# Nanobody substitutions against an Atribacteria nucleotidyltransferase domain-containing protein

The site on this Atribacteria nucleotidyltransferase domain-containing protein posed a problem of mixed chemistry. Its helices and loops placed aromatic and aliphatic side chains among many charged ones, so a binder had to cover nonpolar surface without stranding polar groups away from water.

Target sequence, possibly one domain of the protein: MTKTAKDLTQEELKKFKESYRQRIIQQDLNLKKRFDEAWRVAQEAAQVLYKNYQATKVQVFGSLLDRSRFHLWSDIDLAVWGIPDDIYLRAYGAMIDFHPHFKIDLINPYDCSPLLREIIQKEGVEIK

Starting nanobody (VHH): QVQLQESGGGLVQAGESLRLSCAASGGTYDVYIMGWFRQAPGKEREFVASINLPANNTYAMDFVKGRFTISRDNSKNTLYLQMNSLKPEDTAVYYCAAGRTLIRITSRESYDYWGQGTQVTVSS

Modelled complex:
Amino acid sequence: MTKTAKDLTQEELKKFKESYRQRIIQQDLNLKKRFDEAWRVAQEAAQVLYKNYQATKVQVFGSLLDRSRFHLWSDIDLAVWGIPDDIYLRAYGAMIDFHPHFKIDLINPYDCSPLLREIIQKEGVEIK
Amino acid sequence: QVQLQESGGGLVQAGESLRLSCAASGGTYDVYIMGWFRQAPGKEREFVASINLPANNTYAMDFVKGRFTISRDNSKNTLYLQMNSLKPEDTAVYYCAAGRTLIRITSRESYDYWGQGTQVTVSS
Repeated sequence: MTKTAKDLTQEELKKFKESYRQRIIQQDLNLKKRFDEAWRVAQEAAQVLYKNYQATKVQVFGSLLDRSRFHLWSDIDLAVWGIPDDIYLRAYGAMIDFHPHFKIDLINPYDCSPLLREIIQKEGVEIK
Repeated sequence: QVQLQESGGGLVQAGESLRLSCAASGGTYDVYIMGWFRQAPGKEREFVASINLPANNTYAMDFVKGRFTISRDNSKNTLYLQMNSLKPEDTAVYYCAAGRTLIRITSRESYDYWGQGTQVTVSS
């Protein structure tokens, strides 16, 4: 006797809905873990910028400011002030290689679009 | 979902102190900002102070800076507002709020969850 799509509806539909819901919950948990780790990495990167590269202010901006915009391949966006021009490329290189699982995008607010500069000024979250 | 419950309001004399508490429960795993707003009679609800949970930073408006201190007990999932040197103009309903964004943290639209409010009355 062959089961029809109608015979599959109630029990199998319930299992499908539960499996789908559990997958969504797990994806959200994985994103939360990565989001929290991204914040820890951002804090560590900021300390290197302060201590080793003479930064006077570091801010996080972009998707790390809003859990709903953060996804598994999101960059860590840092704005930095005060690094002397003659060592800025060394700081930039250090941020590129800072962590194996997170890409850090280091932005100089004096060398970016006026729109991005306004976003950083209005929304940036300072790491101390 | 996230539920916020304030406590600790009451009637005090000017110059005295009061500590507000906000217990958070429910699905709080994606809450990244918590804060306090207040609303005096006939006024709009205004931002008072917040704590950025990932960075563990606080921010407070100038009109309360030095008098009010926001803090959080991570183990109890509880937000506090310590209010010192209270003035009659601090009389308001105080609301606990929580949000999922760190953008525009002084705007009430950035907060997704709200408590019922607790009355603080400061007599002269």

Residues were numbered sequentially along each chain, not by an antibody scheme. All structures and outcomes were computed, and none was measured in an assay. Each candidate was made from, and compared with, the best design so far, termed the parent.

## Y29K/P54G

Lysine replaced the binder's Tyr29 in CDR1, and glycine replaced Pro54 in CDR2. The starting design could not be placed reliably on the target, so neither original residue had assignable contacts. This variant was predicted to bind less tightly than the parent. Its placement was also uncertain, leaving no structural explanation.

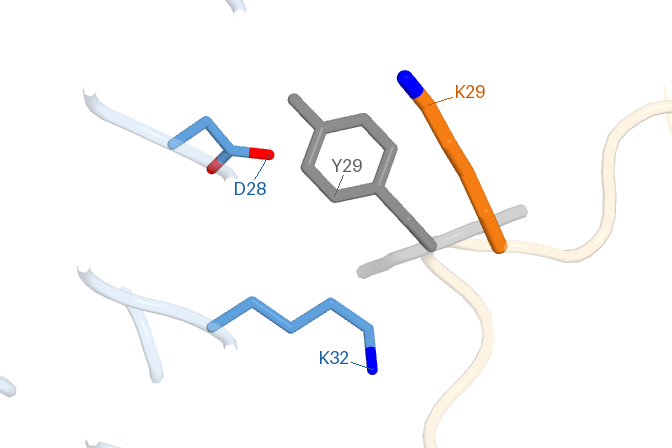
Y29K beside target Asp28 and Lys32, with the old side chain gray, the new one orange and target residues blue. The close-ups each come from a single predicted structure, whose polar contacts are dashed; a bond that most other predictions lack is treated as absent in the text.

## P54V/R100L

Aliphatic residues replaced the binder's Pro54 and, in CDR3, Arg100, neither of which had defined partners. The prediction was poorer binding. No dependable pose emerged, and the effects of removing a ring and a charge could not be separated.

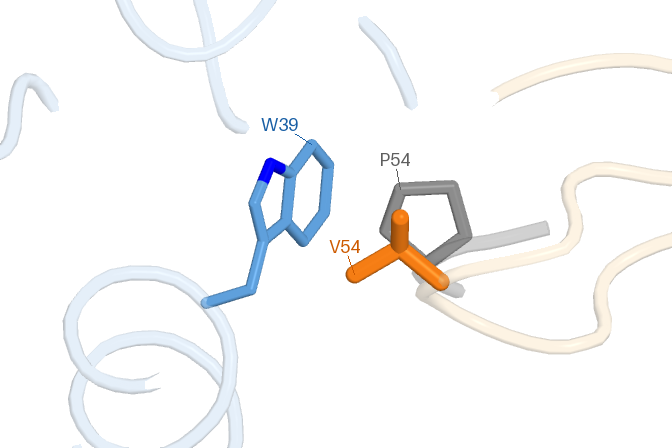
P54V near target Trp39.

## A55N/I103D

Two nonpolar binder residues without assigned contacts, Ala55 in CDR2 and Ile103 in CDR3, became polar and acidic, respectively. Following these substitutions, the binder was expected to bind more weakly. Its orientation stayed unresolved, and so did the cause.

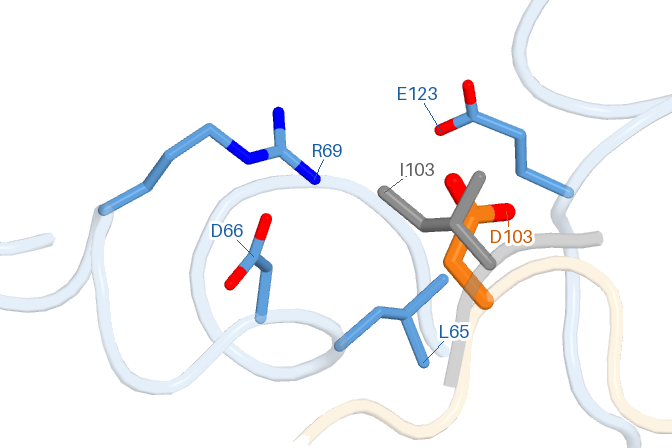
I103D near target Leu65, Asp66, Arg69 and Glu123.

## P54A/L102V

The binder's Pro54 and CDR3 residue Leu102, whose partners were unknown, both became smaller. This variant was modelled as binding less tightly than the parent. Again, no trustworthy contacts were available to explain it.

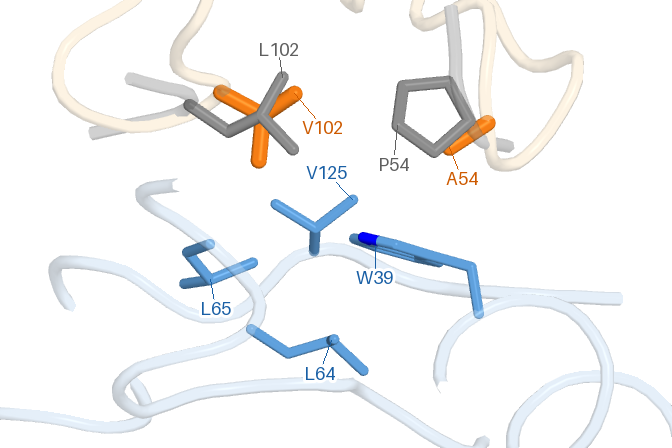
P54A/L102V with target Trp39, Leu64, Leu65 and Val125.

## L102R

The binder's Leu102, still without assigned contacts, was exchanged alone for positively charged arginine. The computed result was poorer binding. The position may have preferred a nonpolar side chain, but no credible pose supported that inference. The starting design remained the parent.

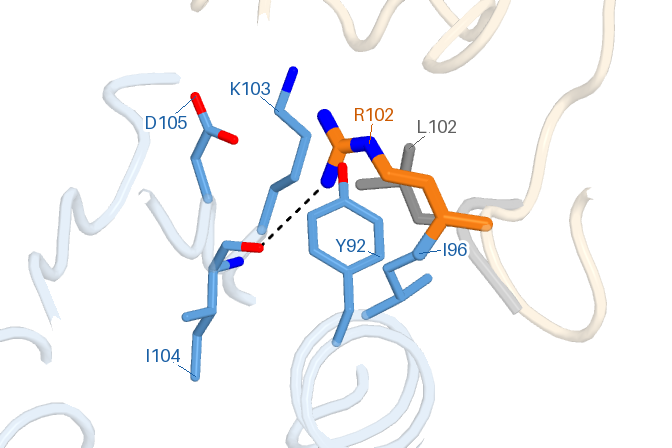
L102R near target Tyr92, Ile96, Lys103, Ile104 and Asp105, with the old binder laid onto the new pose.

## A55V

The binder's Ala55, which had no established partner, was enlarged to valine. Following A55V, the binder was predicted to bind more strongly. A defined pose appeared, with Val55 resting against target Trp39 and Gln43. Its branched side chain probably covered the tryptophan surface better than a lone methyl group, helping CDR2 settle on this helix. The candidate became the parent.

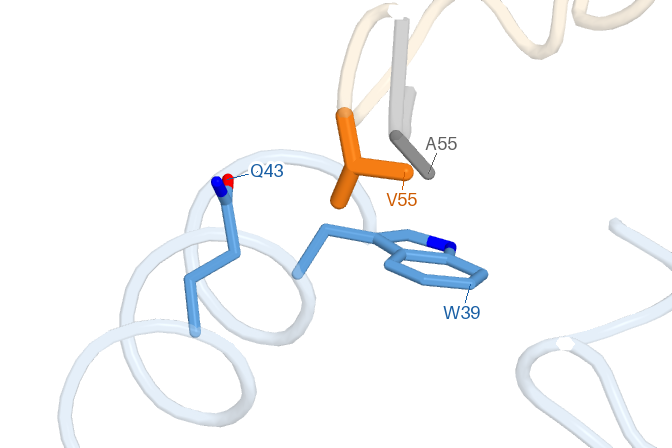
A55V beside target Trp39 and Gln43.

## Y29R/V55P

Arginine replaced the binder's Tyr29, which had hydrogen-bonded to target Asp28, lain against Leu29 and Lys32, and made a backbone hydrogen bond with Lys32. Proline replaced Val55, the neighbor of target Trp39 and Gln43. The variant was predicted to bind far less tightly than the parent, and the pose became unreliable. Arginine might have been repelled by target Lys32, or proline might have distorted CDR2; the pairing left both possibilities open.

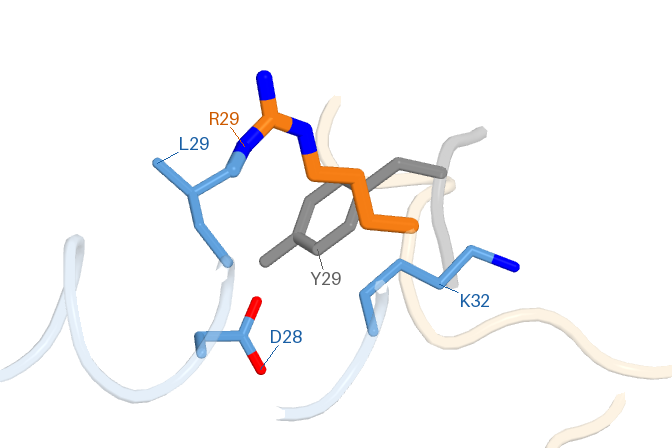
Y29R beside target Asp28, Leu29 and Lys32.

## V55A/N57L

The binder's Val55, against target Trp39 and Gln43, reverted to alanine. In the same loop, leucine replaced Asn57, which had hydrogen-bonded to the backbone of target Glu126. The modelled outcome was poorer binding.

Ala55 kept Trp39 but lost Gln43, and Leu57 only grazed Glu126. Binder Asp30, Tyr32 and Pro54 gained contact with target Arg67, Asp66 and Phe35, respectively. These gains apparently did not offset the smaller side chain, the missing hydrogen bond, or both.

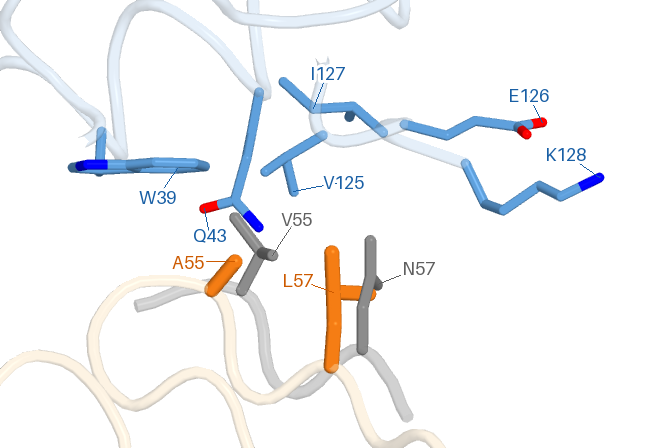
V55A/N57L with target Trp39, Gln43 and Val125 through Lys128.

## N57Q/L102I

The binder's Asn57, bonded to the target Glu126 backbone, was lengthened to glutamine. Isoleucine replaced Leu102, which had contacted target Trp39 and Leu65 and shared a backbone-to-backbone hydrogen bond with Leu65. Following these substitutions, the binder was predicted to bind more strongly.

Gln57 lay along target Ile127 and Lys128 and hydrogen-bonded to the Lys128 backbone. Ile102 kept the leucine's interactions and added target Val125. Elsewhere, binder Tyr32 gained a hydrogen bond to target Lys32, Val55 reached target Arg40, and Tyr59 met target Val125, although binder Thr101 lost its hydrogen bond to the Leu65 backbone. A longer amide and a differently branched hydrophobe plausibly fitted the target's terminal loop better, but neither could be credited alone. Both were carried forward.

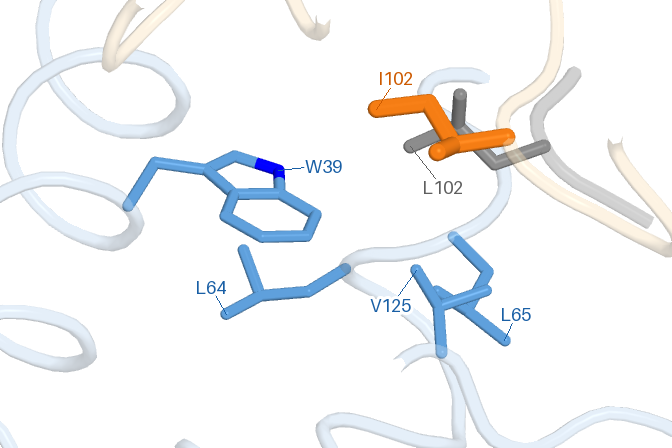
L102I among target Trp39, Leu64, Leu65 and Val125.

## I103R/T106K

Two CDR3 residues of the binder became basic: Ile103, which had rested on target Leu65 and Glu123, and Thr106, which had no persistent target contact. This variant was predicted to bind about as tightly as the parent.

Arg103 formed a salt bridge with target Glu123 and a backbone-to-backbone hydrogen bond with Leu65, but approached the like charge of target Arg69. Lys106 found no steady partner. Binder Thr101 regained its bond to the Leu65 backbone and lost contact with target Asp66. Gains and costs may have cancelled, and the parent was retained.

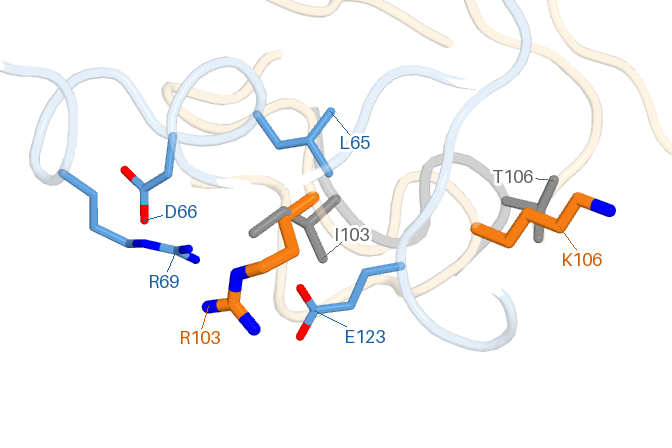
I103R/T106K with target Leu65, Asp66, Arg69 and Glu123.

## N56G

Glycine replaced the binder's Asn56, a CDR2 residue with no lasting target contact. The prediction was much poorer binding, and the binder could no longer be placed with confidence. Direct contacts did not explain this. Glycine may have loosened the loop that presented Val55 and Gln57.

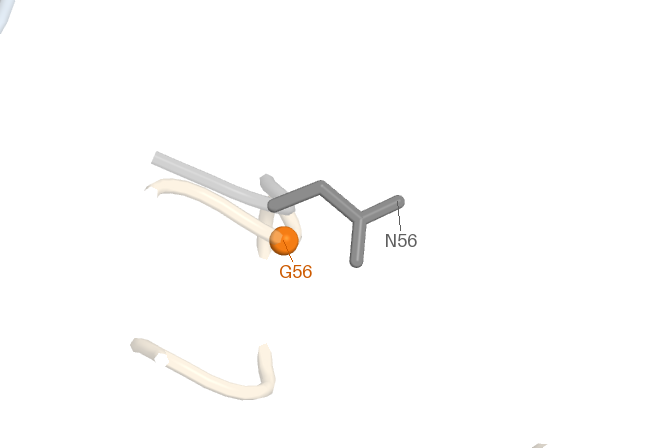
N56G, with no target residue close enough to be drawn.

## Y32T/V55N

Threonine replaced the binder's Tyr32 in CDR1, which had hydrogen-bonded to target Lys32 and Arg67 and leaned on Phe35 and Arg67. Asparagine replaced Val55, which had touched target Trp39, Arg40 and Gln43. Following these substitutions, the binder was expected to bind far more weakly, and no reliable pose remained. Threonine presumably lacked the tyrosine's reach, while asparagine offered a polar amide to an aromatic surface. Either could have been responsible.

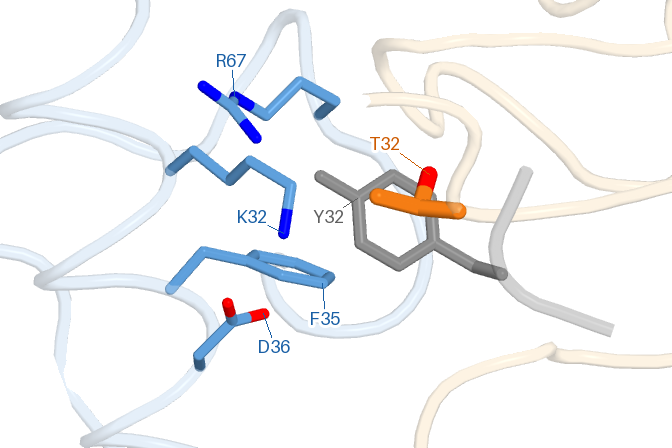
Y32T near target Lys32, Phe35, Asp36 and Arg67.

## P54G

The binder's Pro54, which sat against target Trp39, was changed alone to glycine. This variant was computed to bind far less tightly than the parent.

Gly54 only brushed target Asp36 and Trp39, and binder Tyr29 lost its interactions with target Asp28 and Lys32. New contact between binder Tyr32 and target Asp66 did not compensate, nor did bonds from binder Gln57 and Arg100 to the backbones of target Glu126 and Arg67, respectively. Proline probably supplied both nonpolar surface and rigidity, with effects extending to CDR1.

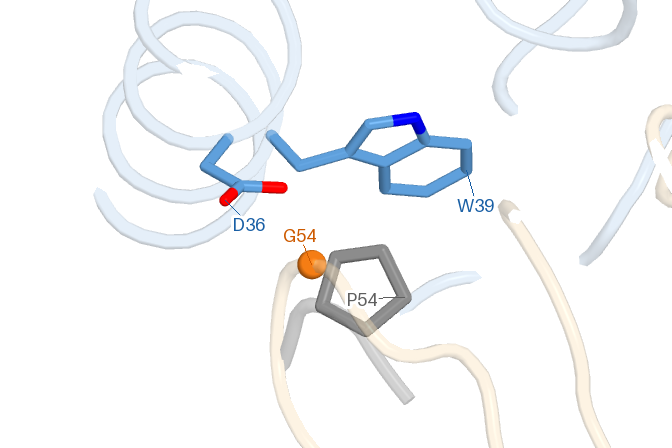
P54G beside target Asp36 and Trp39.

## Q57L/I102L

Leucine replaced both the binder's Gln57, which had engaged target Ile127 and Lys128, and Ile102, which had contacted target Trp39, Leu65 and Val125. The modelled result was much poorer binding.

Leu57 could not make the side-chain hydrogen bond to the Lys128 backbone and merely skimmed target Val125 and Glu126. Leu102 kept Trp39 and Leu65, including the backbone bond, but lost Val125. Binder Tyr59 and Ile105 also lost Val125, and Tyr59 lost its bond to the Glu126 backbone, while binder Thr101 regained its bond to the Leu65 backbone. A looser hold on the target's terminal loop was the likely cause, though neither substitution was isolated.

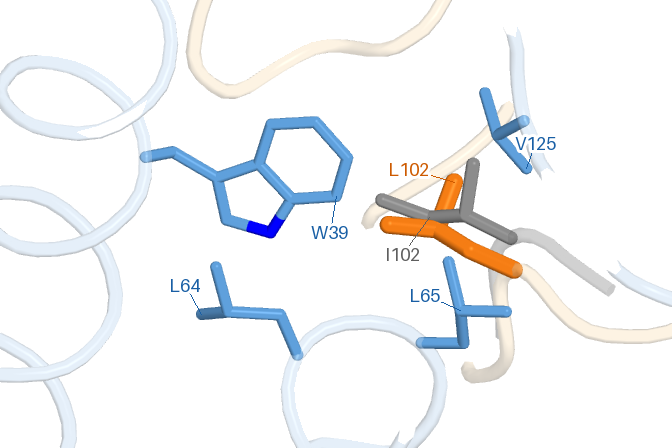
I102L among target Trp39, Leu64, Leu65 and Val125.

## T101V/I103R

In CDR3, valine replaced the binder's Thr101, which had touched target Asp66, and arginine replaced Ile103, which had lain against target Leu65 and Glu123. Following these substitutions, the binder was predicted to bind more strongly.

Val101 kept the Asp66 contact. Arg103 retained Leu65 and Glu123 and formed a salt bridge with Asp66, despite remaining near target Arg69. Its long chain plausibly preserved packing while delivering charge to an acidic partner. Because I103R had brought no predicted gain alongside T106K, the benefit could not be assigned to arginine alone. Both substitutions were kept.

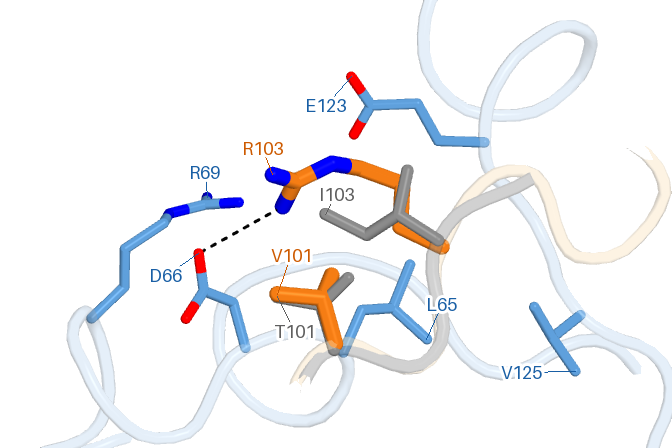
T101V/I103R with target Leu65, Asp66, Arg69, Glu123 and Val125.

## The final design and the preferences of the site

The best design carried A55V/N57Q/T101V/L102I/I103R. It was predicted to bind far better than the starting nanobody, with a moderately confident interface.

Final sequence: QVQLQESGGGLVQAGESLRLSCAASGGTYDVYIMGWFRQAPGKEREFVASINLPVNQTYAMDFVKGRFTISRDNSKNTLYLQMNSLKPEDTAVYYCAAGRVIRRITSRESYDYWGQGTQVTVSS

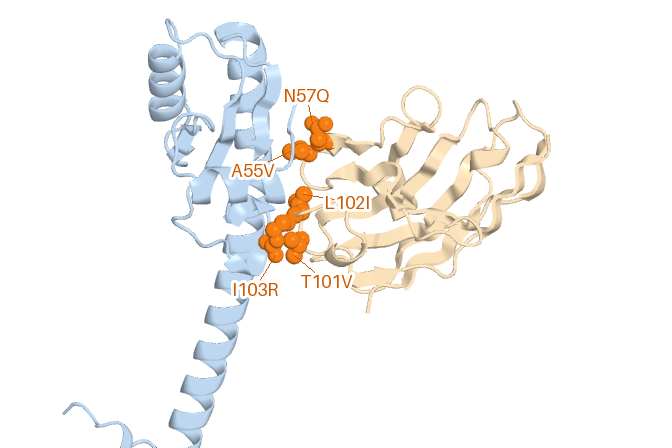
The final complex, with the target pale blue, the binder pale orange and side chains that differ from the start as orange spheres.

The predictions favored nonpolar cover for target Trp39, supplied by the binder's rigid Pro54 and branched Val55 and Ile102, with Asn52 alongside. They also favored hydrogen bonds to target backbone: binder Gln57 to Lys128, Tyr59 to Glu126, and the Ile102 main chain to Leu65. In CDR1, tyrosines at 29 and 32 combined aromatic packing with hydrogen bonding around target Lys32, and Asp30 paired with target Arg67. Near target Asp66, the favored binder combination was a small hydrophobe at 101 and arginine at 103.

The clearest changes to avoid were glycine at binder position 54 or 56, even though Asn56 made no steady target contact. Arginine at 102 was disfavored in the starting design. Replacing either CDR1 tyrosine, putting asparagine or proline at 55, or putting leucine at 57 also accompanied weaker predicted binding, although these were tested only in pairs.